User: What surface does my minibinder cover on this CBS domain-containing protein?

Target: MYKFLEDTAGSYMTRTITTVTRETTIRELGEMFDRDDFNTYPVVENDEVIGIVTKFDVLKCFAFTPNQMLPRYSDLMNRTVADVMTSEFIYVRPDTKLTRVLQLMVEHRIRSLPVTDGDNRLVGIIAREDIVRALAAAAKD

Starting binder: ESRRARRARARRLLDEIERRYPGIDNPPLRLFLALAKGILDDEDDDYYSAEIVEILRRANEPARVYYRRAAERRRQ

Structure prediction before any mutation:
Amino acid sequence: MYKFLEDTAGSYMTRTITTVTRETTIRELGEMFDRDDFNTYPVVENDEVIGIVTKFDVLKCFAFTPNQMLPRYSDLMNRTVADVMTSEFIYVRPDTKLTRVLQLMVEHRIRSLPVTDGDNRLVGIIAREDIVRALAAAAKD
Amino acid sequence: ESRRARRARARRLLDEIERRYPGIDNPPLRLFLALAKGILDDEDDDYYSAEIVEILRRANEPARVYYRRAAERRRQ
């Protein structure tokens, strides 16, 4: 437990990261969600993280009006990440303590956070599962 | 309302949509259903339970409600 208090995001983050761009279409994003077991993708532009996009962000784009039972295919599937992404997002640094990461996850109801360096480049993703892994490692010590 | 109760209600609403549109080949509907199922099947994720219920409730509203109201206004 004491060692966990000194551990950081950089020590437990996932470094192999699948990302999207503002131009990624909803069709492409849907295929990615089907292929990958992720709920969230960082949005990257010019090597910087500019936002995130989640399954929920895409779900919210479905418009069901009294005139239409189903969304029009061409309109929805050709929208892009730019149309649905969240540009106000929480991120951490590699040296951010895991206790602070956990606090942010609980306070903001977030399951994963992008980890960025001093130039706002994406260097990892830290998820709730990584926190659990760190706690398990500390218990063995 | 508890987290478990909201997720159960969301699941029932999703099942109703699937019953209403069995076998339909509609890629946007398939994407919608896959996303909703993915969110609800994630046992550790309850952050969207209230919002998911609202989205699924709206998806279950029949389009006929709008046309009936418009026709009623014209008769008046």
């Amino acid at each position: 437990m004491y060692k966990f208090l000194e551990d950081t995001a950089g020590s437990y983050m996932t470094r192999t990261i699948t990302t999207v761009t503002r131009e990624t279409t909803i069709r492409e994003l849907g295929e990615m969600f089907d292929r990958d077991d992720f709920n969230t993708y960082p949005v990257v532009e010019n090597d910087e993280v500019i936002g995130i996009v989640t399954k929920f962000d895409v779900l919210k784009c479905f418009a069901f009006t009294p005139n239409q039972m189903l969304p029009r295919y061409s309109d929805l599937m050709n929208r892009t990440v730019a149309d649905v992404m969240t540009s106000e997002f929480i991120y951490v640094r590699p040296d951010t303590k895991l206790t602070r990461v956990l606090q942010l996850m609980v306070e903001h109801r977030i399951r994963s956070l992008p980890v960025t360096d001093g130039d706002n480049r994406l260097v990892g993703i830290i998820a709730r599962e990584d926190i659990v892994r760190a706690l398990a490692a500390a218990a063995k010590d | 309302e508890s987290r478990r109760a909201r997720r159960a209600r969301a699941r029932r609403l999703l099942d109703e949509i699937e019953r209403r549109y069995p076998g339909i080949d509609n890629p946007p509907l398939r994407l919608f259903l896959a996303l909703a199922k993915g969110i609800l099947d994630d046992e550790d994720d309850d952050y969207y339970s209230a919002e998911i219920v609202e989205i699924l409730r709206r998806a279950n509203e029949p389009a006929r409600v709008y046309y009936r109201r418009a026709a009623e206004r014209r008769r008046q």

Model: It covers a hydrophobic patch around target Phe56, Leu59, Phe62 and Phe64 with its second and third helices, while the loop between them meets target Arg109, Arg111 and Arg128. Every structure and outcome here is predicted, with no measurements involved.

User: Binder Tyr48, in the loop, rests on target Phe56. What happens to binding with Tyr48 to His?

Model: It likely goes up, making this the working design. Histidine still rests on Phe56, so the contacts don't explain the gain.

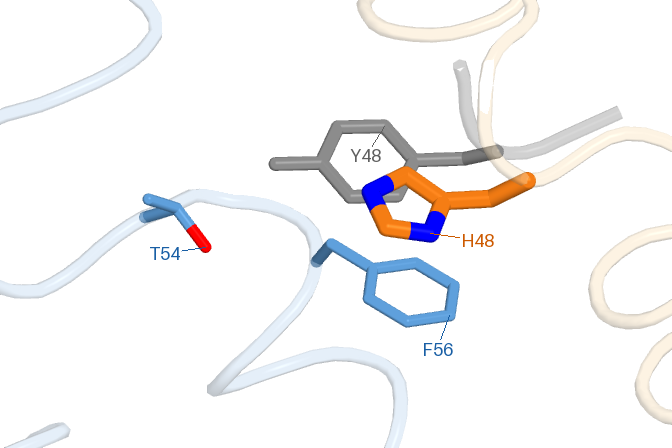
Tyr48 to His beside target Thr54 and Phe56, with the old side chain gray, the new one orange and target residues blue. Each close-up shows one of several predicted models, with close polar atoms joined by dashes; the discussion ignores those that don't recur across predictions.

User: Would I regret ordering Leu31 to Val, Ile39 to Tyr and Asp46 to Gln? Leu31 touches target Met77, Ile39 meets target Lys55 and Phe56, and Asp46 has no steady partner.

Model: Probably; predicted binding gets far worse. No reliable pose emerges. Valine may reach too little or tyrosine may crowd its site, but their effects can't be separated.

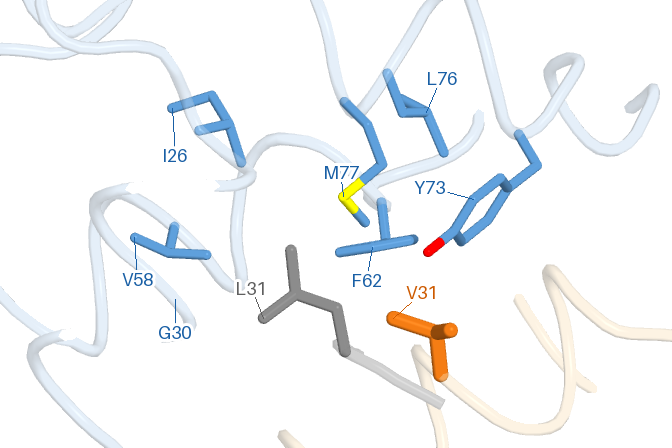
Leu31 to Val near target Phe62, Tyr73 and Met77.

User: In the third helix, Glu51 and Ile55 touch target Phe56, and Ile55 also meets target Leu59. Before I order Glu51 to Val with Ile55 to Thr, does it hurt binding?

Model: Yes, modelled binding suffers. Val51 keeps its partner, but Thr55 only grazes target Phe62 and Ala63, and binder Ile52 leaves Phe56. Smaller, more polar threonine may cover this patch poorly.

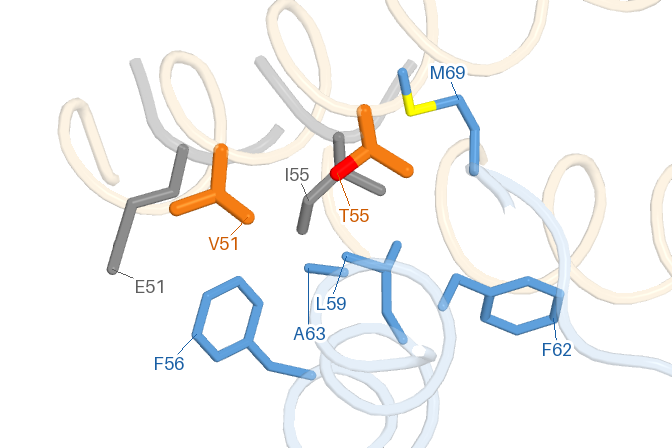
Glu51 to Val and Ile55 to Thr near target Phe56, Leu59 and Phe62.

User: Leu35, in the second helix, nestles among target Phe33, Lys55, Val58 and Leu59. What happens with Leu35 to Asp?

Model: Binding likely drops sharply, and the binder can't be placed with confidence. Burying a carboxylate among mostly hydrophobic neighbours probably costs more than the nearby lysine repays.

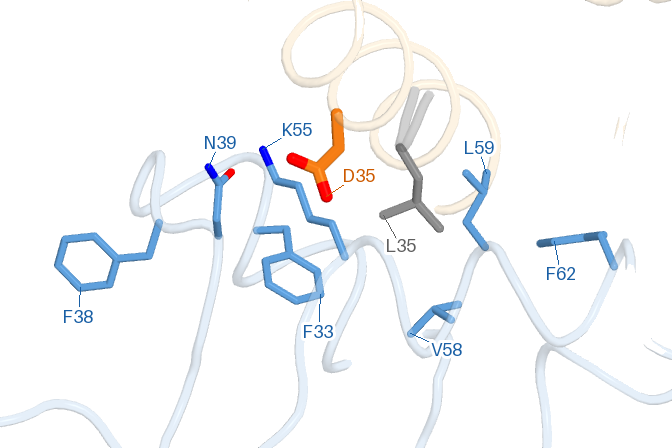
Leu35 to Asp, overlaid on the earlier pose, among target Phe33, Lys55, Val58 and Leu59.

User: Binder Ala36 brushes target Leu59, while Asp42 hydrogen-bonds to target Asn39 and forms a salt bridge with target Arg111. Would I regret Ala36 to Arg with Asp42 to Asn?

Model: Probably; expect much weaker binding, with no dependable pose. Asparagine lacks the charge for that bridge, and arginine may crowd the hydrophobic patch. Either could be responsible.

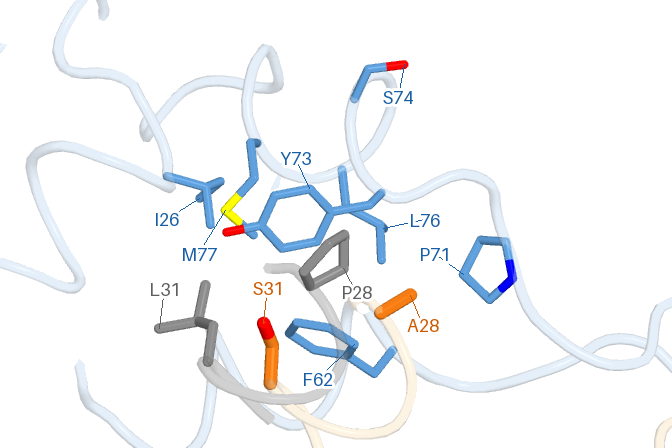
Pro28 to Ala and Leu31 to Ser near target Tyr73 and Met77.

User: Binder Pro28 touches target Tyr73 and Met77, Leu31 shares Met77, and Leu29 has no steady contact. Do Pro28 to Ala, Leu29 to Phe and Leu31 to Ser hurt binding? This design comes just before the Ala36 and Asp42 pair, from the same working design.

Model: Yes, predicted binding suffers, and the pose is uncertain. Small, polar serine may leave Met77 uncovered, though no replacement is isolated.

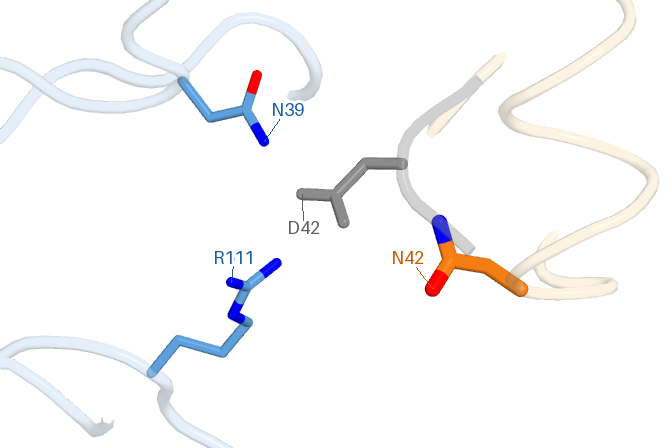
Asp42 to Asn, overlaid on the earlier pose, beside target Asn39 and Arg111.

User: Pro62, in the third helix, only skims target Pro66 and Met69. What happens to binding with Pro62 to Ala?

Model: It likely goes up, and Ala62 joins the working design. Alanine sits against target Phe64 and Met69, though binder Asp44 loses target Arg111. Unlike proline, alanine can donate a backbone hydrogen bond, which may steady the helix and seat it better.

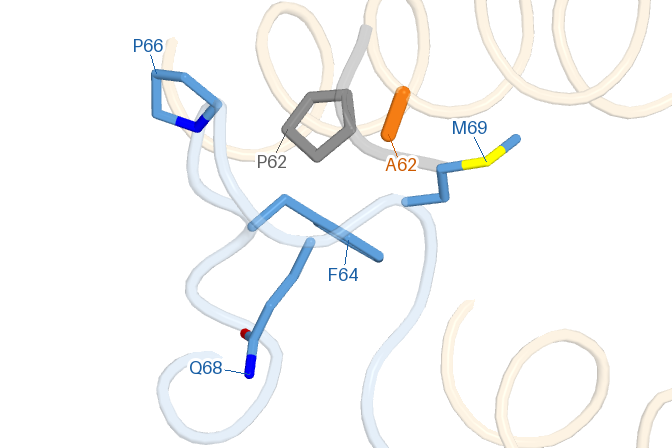
Pro62 to Ala near target Phe64, Pro66 and Met69.

User: Binder Ile39 now lies against target Lys55, Phe56 and Leu59. Is Ile39 to Arg something I'd regret?

Model: Probably; computed binding gets far worse, without a trustworthy pose. Arginine presumably spoils hydrophobic packing while bringing positive charge next to Lys55.

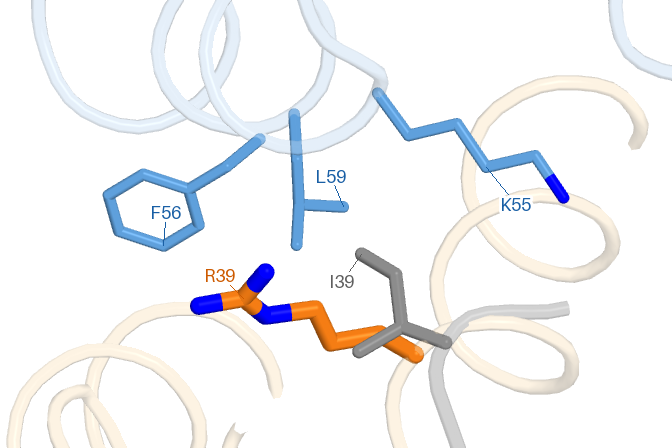
Ile39 to Arg beside target Lys55, Phe56 and Leu59.

User: Binder Phe32 contacts target Leu59, Phe62 and Phe64. Asp42 holds target Asn39 and Arg111, and Asp45 grazes that arginine. Before I order Phe32 to Tyr, Asp42 to Trp and Asp45 to Glu, do they hurt?

Model: Yes, predicted binding suffers badly, and no convincing pose appears. A buried hydroxyl or the trade of a salt bridge for a bulky ring could each contribute.

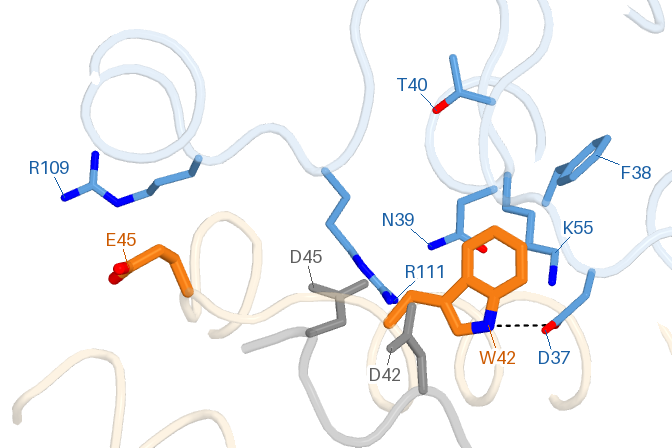
Asp42 to Trp and Asp45 to Glu near target Asn39, Arg109 and Arg111.

User: What happens with Leu35 to Phe and Tyr66 to Leu? Leu35 sits among target Phe33, Lys55, Val58 and Leu59, and Tyr66 touches target Met69.

Model: Binding likely goes down. Leu66 keeps Met69, while Phe35 gains target Gly30 and loses Leu59. The ring may fit less well than leucine, although the other replacement could matter too.

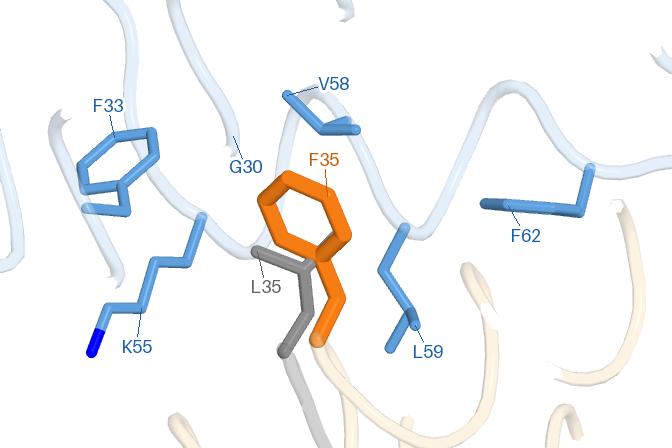
Leu35 to Phe among target Gly30, Phe33, Val58 and Leu59.

User: Binder Ala59 rests on target Phe64. Would I regret Ala59 to Gly?

Model: Not really; predicted binding is about unchanged, and the working design keeps alanine. Glycine just brushes target Met69. Binder Arg58 gains target Pro66, perhaps offsetting the links lost from binder Phe32 to Phe64 and from binder Tyr47 to target Arg128.

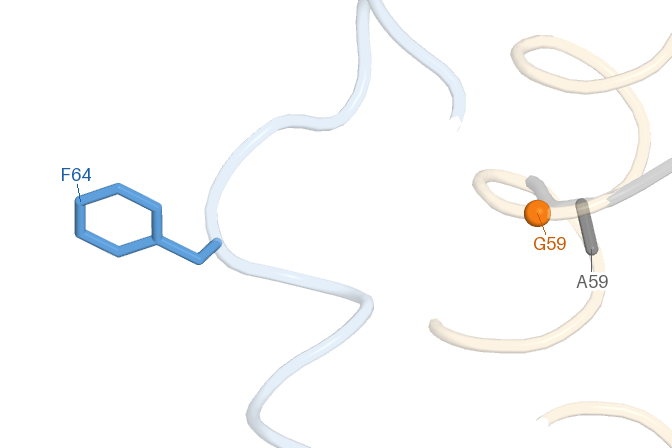
Ala59 to Gly beside target Phe64.

User: Binder Pro28 touches target Tyr73, and Phe32 meets target Leu59, Phe62 and Phe64. Tyr47 lies on target Arg109 and hydrogen-bonds to Arg128. Do Pro28 to Thr, Phe32 to Met and Tyr47 to His hurt binding?

Model: No, they are predicted to help, and all enter the working design. The pose shifts: Thr28 and Met32 both meet target Phe62 and Leu70, while Thr28 and His47 hydrogen-bond to the backbones of target Pro71 and His108, respectively. Binder Asp46 gains a salt bridge to Arg109. These polar links may outweigh the contacts lost, but no single replacement earns the credit.

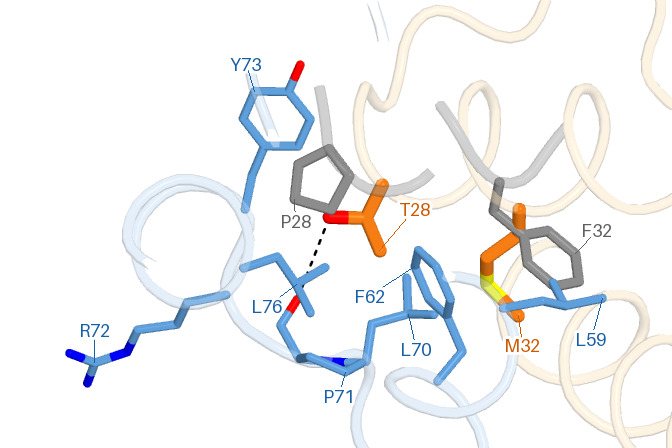
Pro28 to Thr and Phe32 to Met near target Phe62, Leu70 and Pro71.

User: Asn26, in a binder loop, lightly touches target Leu70. What happens with Asn26 to Asp?

Model: Binding likely goes down. Aspartate finds no steady partner. A charge may be unwelcome beside leucine, but so faint a contact explains little.

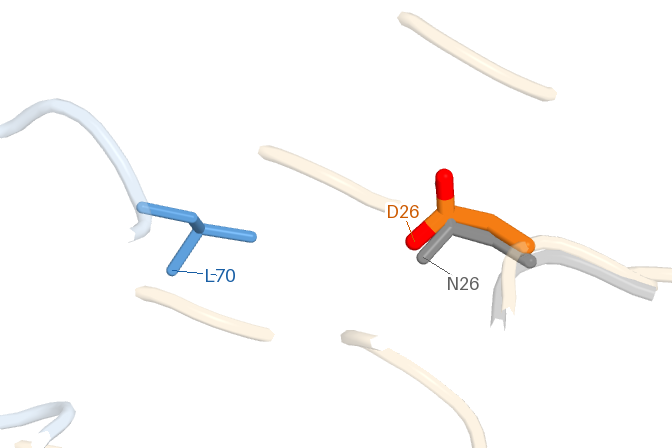
Asn26 to Asp beside target Leu70.

User: Would I regret Glu43 to Ala, Asp44 to Glu and His48 to Val? Glu43 has no lasting contact, Asp44 skims target Arg109, and His48 rests on target Phe56.

Model: Probably; modelled binding gets worse. Ala43 stays unengaged, and Val48 loses Phe56. Glu44 makes a backbone hydrogen bond with target Arg128 but nears the like charge of target Glu129. Lost ring packing or repulsion could explain it.

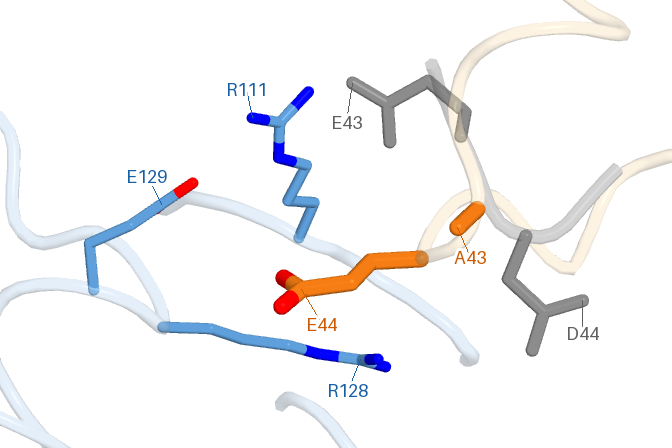
Asp44 to Glu and Glu43 to Ala near target Arg111, Arg128 and Glu129, with the old binder overlaid on the new pose.

User: Binder Met32 touches target Phe62 and Leu70, and His47 engages target His108 and Arg109. Before I order Met32 to Phe with His47 to Pro, does it hurt?

Model: No, it's expected to help, and both are carried forward. Phe32 again spans target Leu59, Phe62 and Phe64, and binder Ile39 and Asp42 regain target Leu59 and Asn39, respectively. Pro47 makes only glancing contacts and binder Asp46 loses its salt bridge, so the restored packing plausibly compensates.

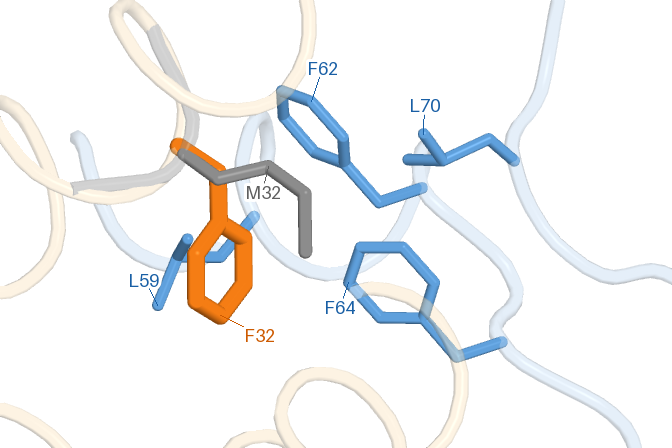
Met32 to Phe among target Leu59, Phe62, Phe64 and Leu70.

User: Binder Thr28 touches target Phe62 and Pro71 and hydrogen-bonds to the Pro71 and Tyr73 backbones. Asp44 lies against target Arg111 and forms a salt bridge with Arg128. What happens with Thr28 to Tyr and Asp44 to Glu?

Model: Binding likely goes up, giving a new working design. Tyr28 reaches target Phe62, Phe64, Met69, Arg72 and Tyr73 and hydrogen-bonds to the Ala63 backbone. Glu44 keeps aspartate's contacts. The broad ring may fill this site better, though neither replacement is tested alone.

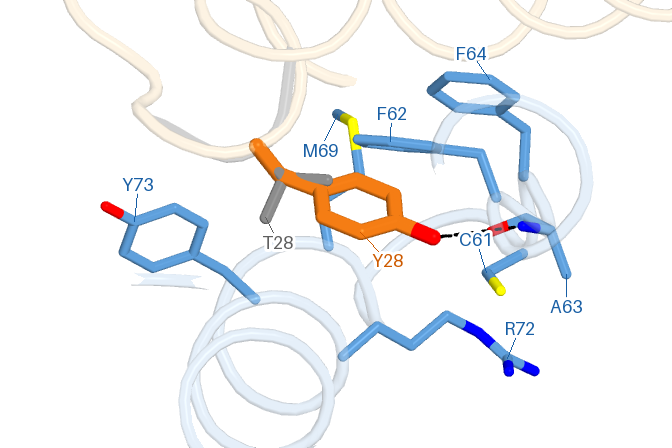
Thr28 to Tyr among target Phe62, Ala63, Phe64, Met69 and Tyr73.

User: Would I regret Gly38 to Asp, Glu44 to Asp and Tyr66 to Ala? Gly38's backbone bonds to target Asn39, Glu44 holds target Arg111 and Arg128, and Tyr66 touches target Met69.

Model: Probably; predicted binding weakens. Asp38 gains a salt bridge with target Lys55, but Asp44 loses its partners, Ala66 only grazes target Leu70, and binder Tyr28 leaves target Met69 and Arg72. The new bridge apparently can't cover those losses.

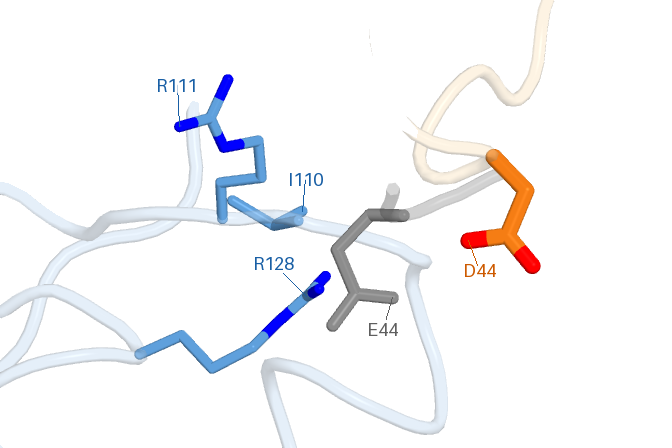
Glu44 to Asp near target Ile110, Arg111 and Arg128.

User: Binder Asp45 forms a salt bridge with target Arg109, and Arg58 lies on target Phe64. Does Asp45 to Arg with Arg58 to Trp hurt binding?

Model: Yes, computed binding suffers greatly, leaving no reliable pose. The reversed charge may repel Arg109, and tryptophan may be too bulky for its site.

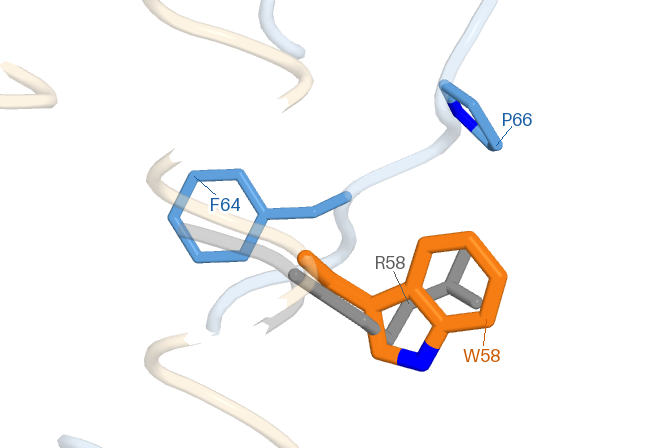
Arg58 to Trp near target Phe64 and Pro66.

User: Binder Phe32 spans target Leu59, Phe62 and Phe64. What happens with Phe32 to Val?

Model: Binding likely falls steeply. Valine keeps Leu59 and Phe62 but loses Phe64, and binder Pro27 and Tyr28 lose target Leu70 and Arg72, respectively. This short, branched side chain probably can't fill the space that phenylalanine or methionine can.

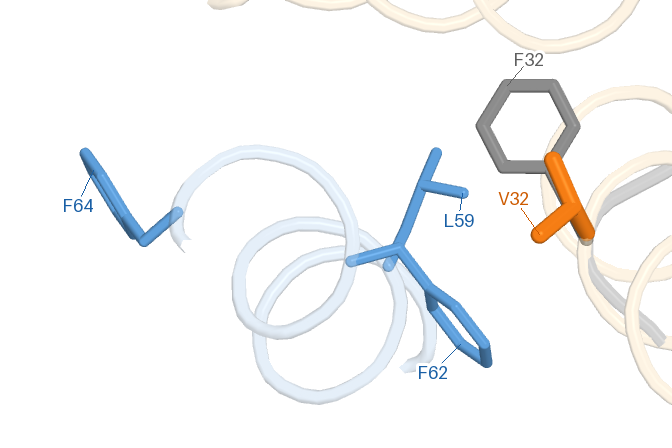
Phe32 to Val beside target Leu59, Phe62 and Phe64.

User: Which design comes out best?

Model: The working design, with Pro28 to Tyr, Asp44 to Glu, Tyr47 to Pro, Tyr48 to His and Pro62 to Ala. It is predicted to bind far better than the start, with a confidently modelled interface.

Its sequence: ESRRARRARARRLLDEIERRYPGIDNPYLRLFLALAKGILDDEEDDPHSAEIVEILRRANEAARVYYRRAAERRRQ

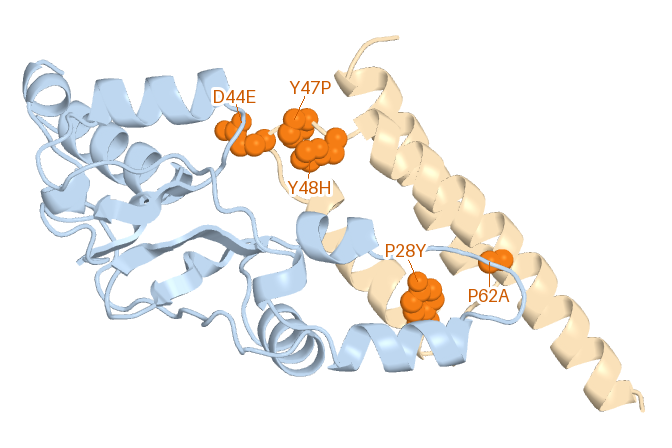
The whole final complex, with the target pale blue, the binder pale orange and side chains that differ from the start as orange spheres.

User: So what does this target want from a binder?

Model: The predictions favor a hydrophobic face on the binder's second helix. Phe32 spans target Leu59, Phe62 and Phe64, aliphatic Leu35 and Ile39 sit by target Lys55 and Leu59, and Tyr28 adds broad packing and a hydrogen bond. They also favor binder His48 against target Phe56, and nonpolar Ile55 and helix-friendly Ala62 against target Phe64. In the binder's loop, acids at 42, 44 and 45 appear to suit the target's arginines, though that evidence comes from combined replacements.

The clearest things to avoid are aspartate at binder position 35, arginine at 39 and a short side chain at 32. Less certainly, the predictions also discourage bulky rings at 35 or 39 and removing or reversing the charges at 42 and 45.